# Minibinder variants against a putative addiction module antidote protein

The target was a putative addiction module antidote protein from Pseudomonadota, possibly a single domain of it.

Target sequence: MVKISELKRFDMADHLDSEEAIADYLSMILEEDDPEAFIQALGTVARARSMKEIAEKTGLNRESLYKALSGDSSPRYETIAKVVGALGLKIAIVPQTVH

Starting binder: DEITFDELLKLLEKKDKDGKMVKLFRSFREQKEAVKRAPEGPDKEKFERWYKRHEKVIFKMGEKKLEEEEEEEKKKQ

Predicted complex (target, then binder):
Amino acid sequence: MVKISELKRFDMADHLDSEEAIADYLSMILEEDDPEAFIQALGTVARARSMKEIAEKTGLNRESLYKALSGDSSPRYETIAKVVGALGLKIAIVPQTVH
Amino acid sequence: DEITFDELLKLLEKKDKDGKMVKLFRSFREQKEAVKRAPEGPDKEKFERWYKRHEKVIFKMGEKKLEEEEEEEKKKQ
């Protein structure tokens, strides 16, 4: 039997070693229409790169970033956009393909 | 029509040259199975939701990798 204290979220950061891999991961998560999952994914990527660097680029406090990107809060889109930009990425809106 | 996670893993074992996608699939499956064996409760449910969301994404990443390897093989011929 596995104890709850031994459980952890799967760490995608161990498997994302390029900007392309990071962009693919985040884009695919966004397609799932699950905002909580996207926030958690963004946090995983930010921690893998450097939360210090992300905080410096965004002007946000590191502690605030940890809380905002935990998936247990609902950060403003402004915060999300700043973090995405600090990672060297952009969010694009494209039409949904249905058929 | 659609293949399962384990079926895609078997295909990746044949095609994933650097082994990174195979390692990702195997590690994810192992940790997902550990969650299933945890005591019932709201904490378990939170982990199950997290793994359900990421399973879809990881599956898509595997499909993309498989397509890329197949396209590279066509170019060599």
């Amino acid at each position: 039997m596995v104890k709850i204290s031994e459980l952890k979220r799967f760490d995608m950061a161990d498997h994302l070693d390029s900007e392309e891999a990071i962009a693919d991961y985040l884009s695919m998560i966004l397609e799932e229409d699950d905002p909580e999952a996207f926030i958690q994914a963004l946090g995983t990527v930010a921690r893998a790169r450097s939360m210090k660097e992300i905080a410096e680029k965004t002007g946000l406090n590191r502690e605030s970033l940890y809380k905002a990107l935990s998936g247990d809060s609902s950060p403003r889109y402004e915060t999300i956009a700043k973090v995405v930009g600090a990672l060297g990425l952009k969010i694009a809106i494209v039409p949904q393909t249905v058929h | 029509d659609e293949i399962t996670f384990d079926e895609l893993l078997k295909l990746l074992e044949k095609k994933d040259k650097d082994g990174k996608m195979v390692k990702l699939f195997r590690s994810f499956r192992e940790q997902k199975e550990a969650v299933k064996r945890a005591p019932e409760g709201p904490d378990k449910e939170k982990f199950e939701r997290w793994y359900k969301r990421h399973e879809k994404v990881i599956f898509k990443m595997g499909e993309k990798k498989l397509e890329e390897e197949e396209e590279e093989e066509k170019k060599k011929q």

All structures here were modeled, and every effect on binding is a prediction that no experiment has checked.

## Phenylalanine 28 to glycine, lysine 44 to arginine

Binder Phe28, in helix 2, rested against target Phe10, while Lys44, in helix 3, only grazed target Ile4. This variant was far inferior by the score, and the starting design remained the incumbent. No reliable binding pose emerged. Glycine removes an aromatic contact and tends to weaken helices, making it the likelier culprit, though neither swap was tested alone.

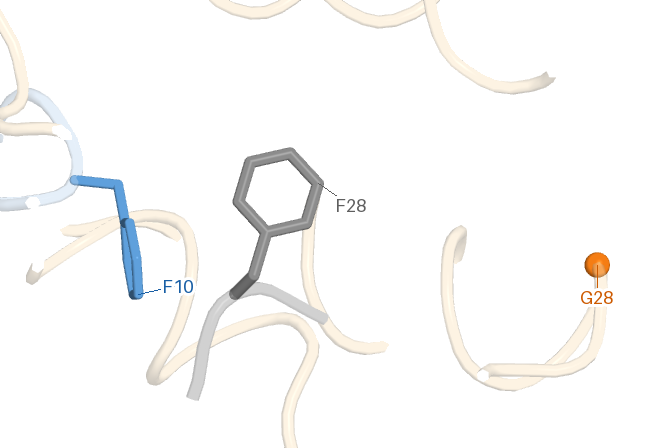
Phenylalanine 28 to glycine near target Phe10, overlaid on the earlier pose, with the old side chain gray, the new orange and target residues blue. Dashes in these pictures mark polar contacts in a single prediction; the description keeps to bonds found in a majority of the models.

## Lysine 56 to arginine

Binder Lys56, in helix 3, lay against target Glu32. The swap was predicted to be tolerated but was not kept. Arginine formed a salt bridge with that glutamate, perhaps adding little because the position was already positively charged.

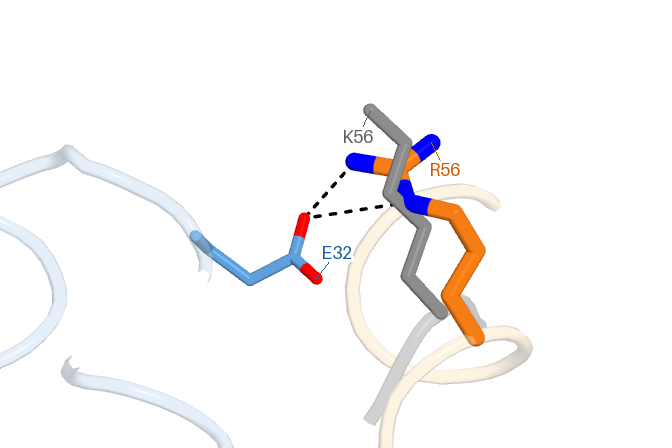
Lysine 56 to arginine beside target Glu32.

## Isoleucine 58 to valine, methionine 61 to serine

In binder helix 3, Ile58 touched target Phe10 and Met12, and Met61 touched target Met12, Tyr25 and Met28. Computed binding went down, so the incumbent stayed. The variant could not be placed with confidence. Shrinking both side chains, and making one polar, probably left this hydrophobic patch poorly covered.

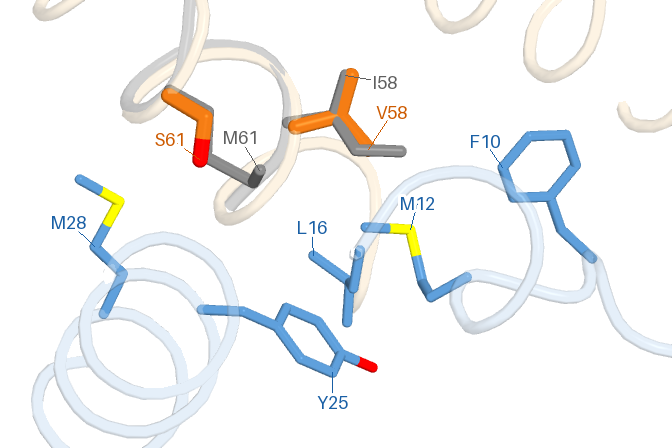
Isoleucine 58 to valine and methionine 61 to serine, overlaid on the earlier pose, with target Phe10, Met12, Tyr25 and Met28.

## Proline 39 to glutamine, tyrosine 51 to tryptophan

Binder Pro39, in a loop, contacted target Ile4. Tyr51, in helix 3, lay against target Arg9 and Phe10 and hydrogen-bonded to the backbone of target Lys8 and Phe10. The variant was about level by the score and was set aside. Gln39 just brushed target Ile4, Trp51 made no lasting contact, and binder Trp50 lost target Arg9. These contacts were apparently dispensable.

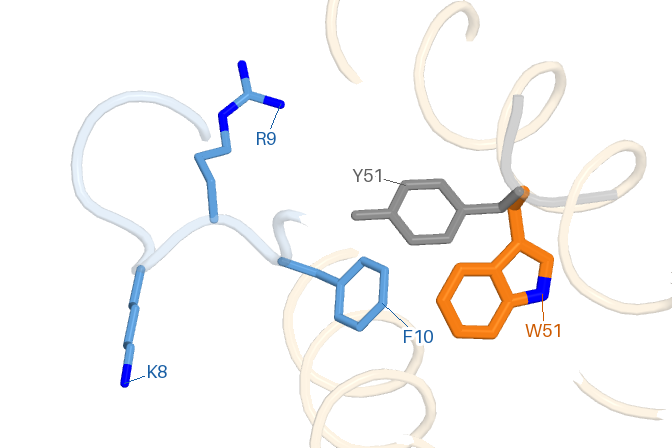
Tyrosine 51 to tryptophan near target Lys8, Arg9 and Phe10.

## Serine 27 to aspartate, glutamate 68 to glutamine

Binder Ser27, in helix 2, touched target Phe10; Glu68, in helix 3, had no consistent partner. The pair was predicted to be advantageous and became the incumbent.

Asp27 kept target Phe10 and added packing and a hydrogen bond with target His15, while Gln68 hydrogen-bonded to target Glu20. Binder Lys20 also packed against target Asp17, though Trp50 lost target Arg9. Either new bond may have helped, as may removing a negative charge near an acidic part of the target.

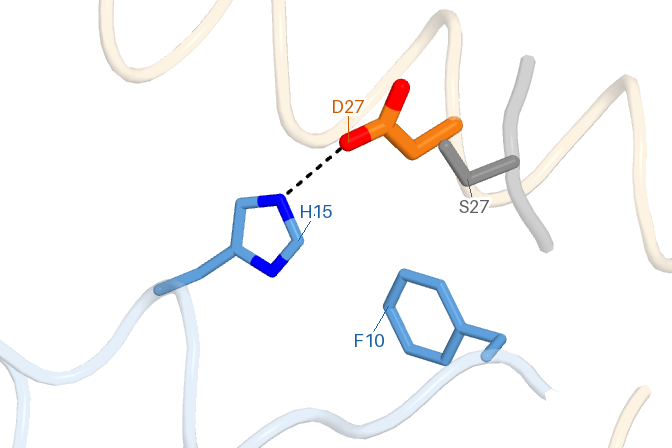
Serine 27 to aspartate with target Phe10 and His15.

## Lysine 20 to histidine, valine 57 to threonine

Binder Lys20, in helix 2, formed a salt bridge with target Asp17. Val57, in helix 3, nestled against target Tyr25, Met28 and Ile29. The variant proved inferior by the score and was dropped. His20 scarcely reached target His15 and Asp17, and Thr57 retained only target Tyr25. The lost charge pair and the hydroxyl in a nonpolar site were both plausible causes.

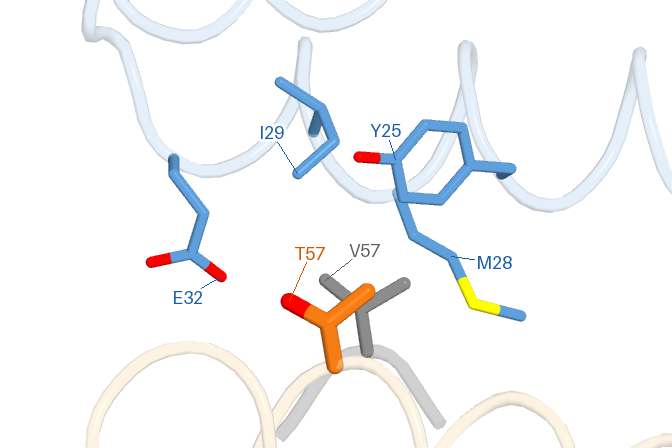
Valine 57 to threonine with target Tyr25, Met28 and Ile29.

## Phenylalanine 47 to leucine, valine 57 to leucine

In the incumbent's helix 3, Phe47 touched target Ile4 and Arg9, and Val57 met target Tyr25, Met28 and Ile29. These swaps were predicted to be damaging and were discarded.

Leu47 kept only target Arg9, whereas Leu57 kept all its partners. Elsewhere, binder Lys20 lost its packing against target Asp17, Leu24 lost target Met12, and Lys56 lost a salt bridge to target Glu32. The bulkier Leu57 may have nudged the binder out of place.

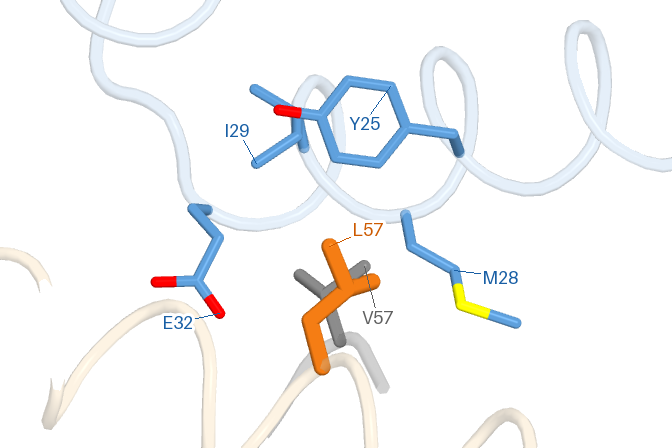
Valine 57 to leucine with target Tyr25, Met28 and Ile29.

## Aspartate 27 to alanine, phenylalanine 47 to alanine

Binder Asp27 contacted target Phe10 and hydrogen-bonded to target His15, while Phe47 lay against target Ile4 and Arg9. Computed binding hardly moved, and the incumbent stood. Ala27 kept only target Phe10, and Ala47 skimmed target Ile4. Neither the hydrogen bond nor the aromatic ring seemed essential, which cast more suspicion on Leu57 in the previous variant.

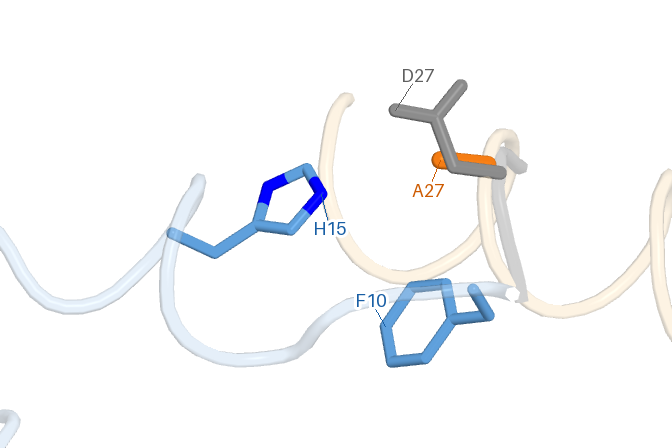
Aspartate 27 to alanine with target Phe10 and His15.

## Lysine 14 to glutamate

Binder Lys14, in helix 1, had no regular contact with the target. Reversing its charge was predicted to be tolerated, and the swap was not adopted. Glu14 found no partner either, consistent with a position outside the interface.

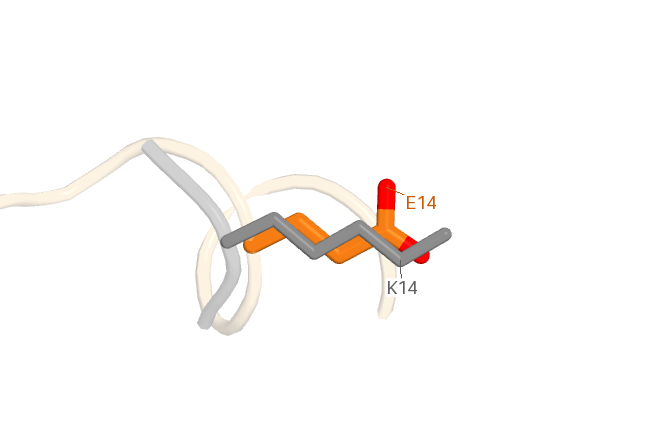
Lysine 14 to glutamate, with no target residue near enough to draw.

## Valine 57 to serine, methionine 61 to leucine

Binder Val57 and Met61, one helical turn apart, together covered target Met12, Tyr25, Met28 and Ile29. Computed binding went down sharply, and both swaps were rejected. The model gave no dependable pose. Serine is small and polar, and branched leucine lacks methionine's flexible reach, so either could have spoiled the fit.

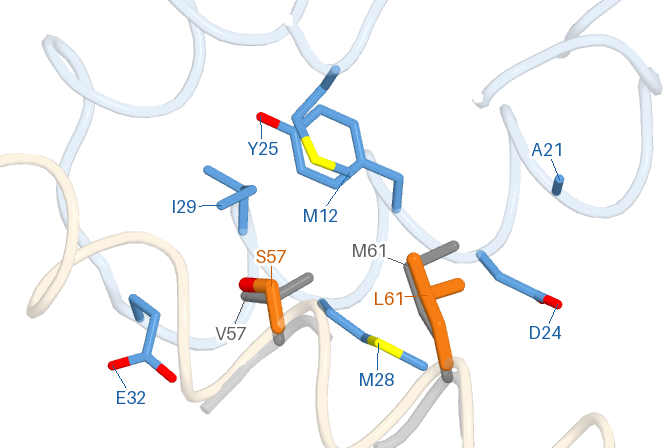
Valine 57 to serine and methionine 61 to leucine with target Met12, Tyr25, Met28 and Ile29.

## Arginine 53 to glutamine, histidine 54 to asparagine

In binder helix 3, Arg53 touched target Ile29 and Ala37 and paired with target Asp34. His54 packed against and hydrogen-bonded to target Tyr25. By the score, this variant was inferior to the incumbent, which stayed. Gln53 and Asn54 made only glancing contact with target Asp34 and Tyr25, respectively. Binder Val57 also lost target Met28, and Ile58 lost target Met12, suggesting that the shorter polar residues loosened neighboring packing.

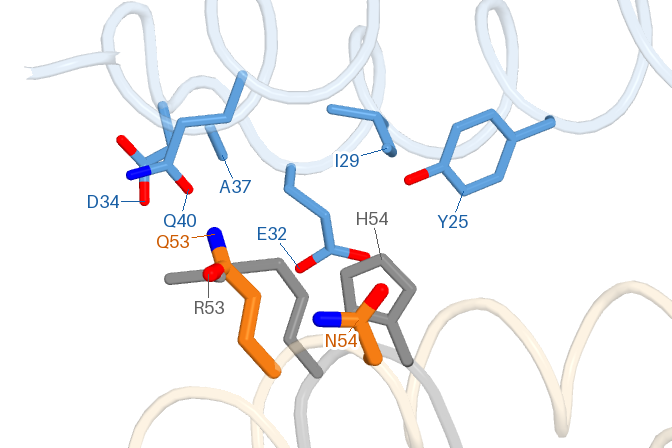
Arginine 53 to glutamine and histidine 54 to asparagine with target Tyr25, Ile29, Asp34 and Ala37.

## Tryptophan 50 to phenylalanine

Binder Trp50, in helix 3, leaned on target Phe10. Computed binding was essentially unchanged, and tryptophan was retained. Phe50 made the same contact, although binder Ile58 lost target Met12. The smaller ring appeared sufficient.

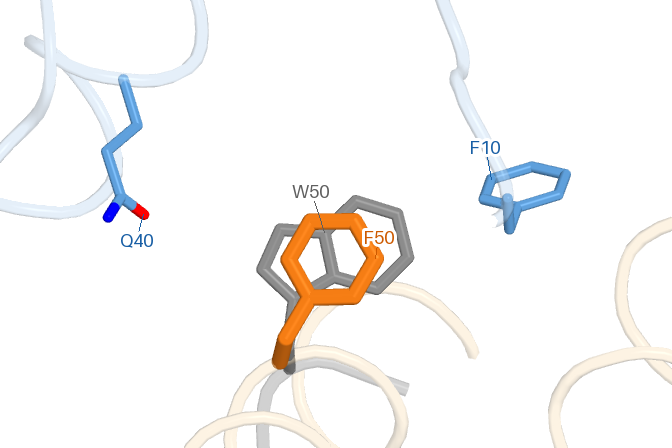
Tryptophan 50 to phenylalanine with target Phe10 and Gln40.

## Arginine 53 to leucine

Binder Arg53 lay across target Ile29 and Ala37 and formed a salt bridge with target Asp34. The leucine variant was superior by the score and took over as incumbent.

Leu53 packed against target Ile29, Glu32 and Asp34, while binder Tyr51 lost its packing against target Phe10. Nonpolar contact beside target Ile29 was probably worth more than the salt bridge. Glutamine, tried earlier alongside another swap, had supplied neither.

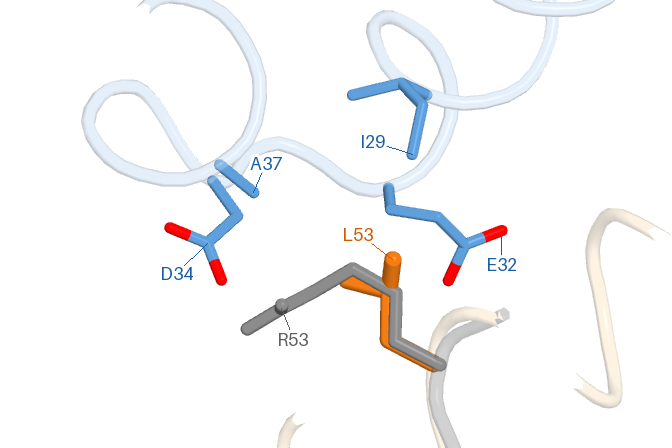
Arginine 53 to leucine with target Ile29, Glu32, Asp34 and Ala37.

## Alanine 34 to asparagine, lysine 56 to arginine

Binder Ala34, in helix 2, touched target Leu7. Lys56 by now both packed against target Glu32 and formed a salt bridge with it. Computed binding went up, and the variant became the incumbent.

Asn34 only grazed target Lys8, and Arg56 kept the salt bridge. Binder Gln31 lost target Arg9, and Phe47 lost target Ile4. The contacts did not explain the gain. Arg56 alone had been neutral in an earlier background, so neither swap could be credited separately.

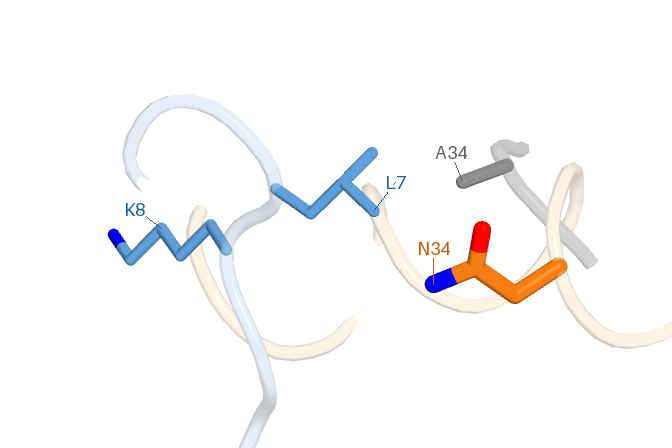
Alanine 34 to asparagine near target Leu7 and Lys8.

## Proline 39 to glutamate

In the incumbent, the loop residue Pro39 no longer had a stable target contact. This swap was predicted to be tolerated and was not carried forward. Binder Glu39 and Arg37 each made a backbone hydrogen bond to the backbone of target Val2, and Phe47 regained target Ile4. The target's N-terminus may be too mobile for such contacts to count for much.

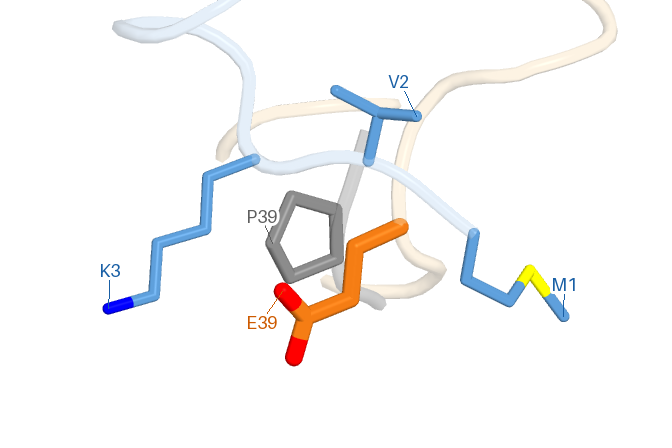
Proline 39 to glutamate with target Met1, Val2 and Lys3.

## Arginine 49 to glutamate, lysine 76 to alanine

In binder helix 3, Arg49 formed salt bridges with target Asp34 and Glu36, while Lys76 had no steady partner. The score put the variant roughly even with the incumbent, which remained. Neither new residue engaged the target. The lost bridges were perhaps too exposed to water to contribute much.

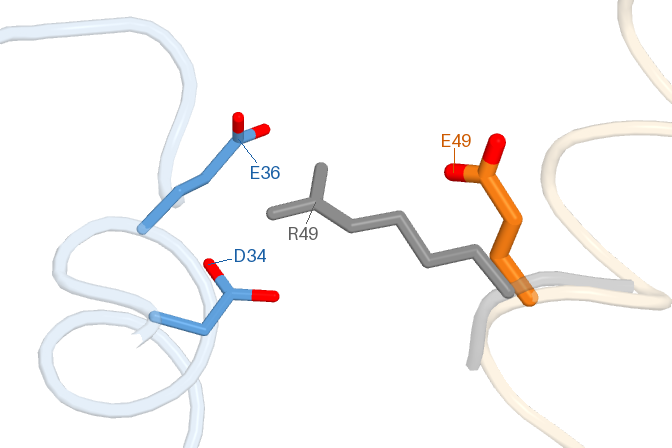
Arginine 49 to glutamate near target Asp34 and Glu36.

## Proline 39 to glutamate, glutamate 67 to lysine

Neither binder Pro39, in the loop, nor Glu67, in helix 3, made persistent target contacts. Computed binding stayed about the same, and the pair was not kept. Binder Glu39 and Arg37 again bonded to the backbone of target Val2, Glu39 also touched target Lys3, and Phe47 recovered target Ile4. Lys67 found no partner. Extra contact at the target's N-terminus again seemed to add little.

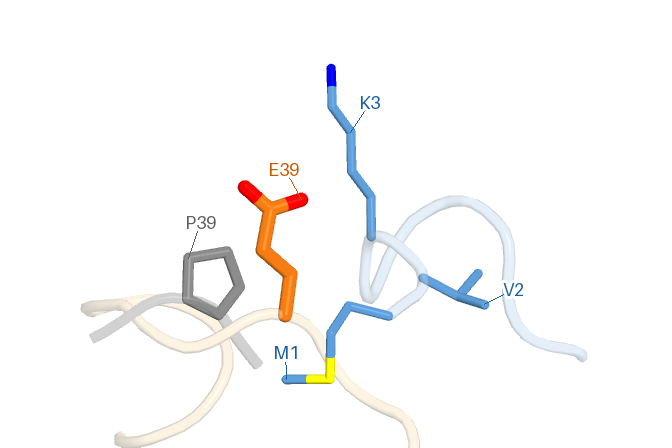
Proline 39 to glutamate, from the paired swap, with target Met1, Val2 and Lys3.

## The best design and what the target favors

The best design carried serine 27 to aspartate, alanine 34 to asparagine, arginine 53 to leucine, lysine 56 to arginine and glutamate 68 to glutamine. It was far superior to the start by the score, with a confidently modeled interface.

Final binder: DEITFDELLKLLEKKDKDGKMVKLFRDFREQKENVKRAPEGPDKEKFERWYKLHERVIFKMGEKKLEQEEEEEKKKQ

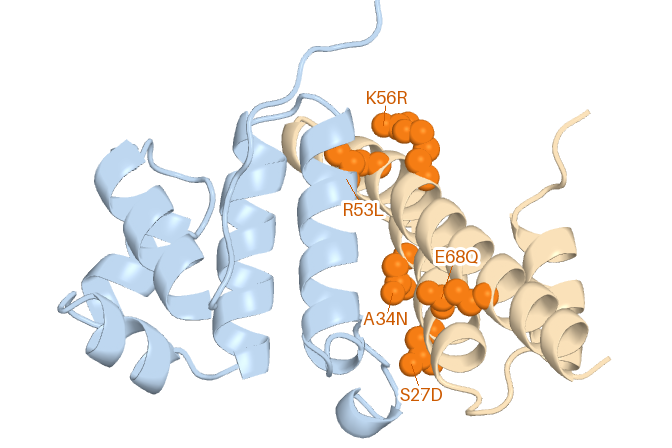
The final complex, with the target pale blue, the binder pale orange and side chains changed from the start as orange spheres.

The predictions favored a hydrophobic center. Binder Leu24, Phe28 and Trp50 surrounded target Phe10, with phenylalanine also serving at position 50. Val57 and Met61 covered target Met12, Tyr25, Met28 and Ile29, beside a hydrogen bond from His54 to target Tyr25. Leucine at binder position 53 was the only swap predicted to help on its own.

Around that center, the models placed positive or neutral polar groups against the target's acids: binder Lys20 at target Asp17, Arg56 and Lys60 at target Glu32, Lys64 at target Glu20 and Asp24, and Gln68 at target Glu20. Binder positions 14, 27, 39, 47, 49 and 51 looked more forgiving.

Although these swaps were tested only in pairs, the predictions argued against glycine at binder position 28, polar or bulkier residues at 57, serine or leucine at 61, and short polar residues at 53 and 54 together.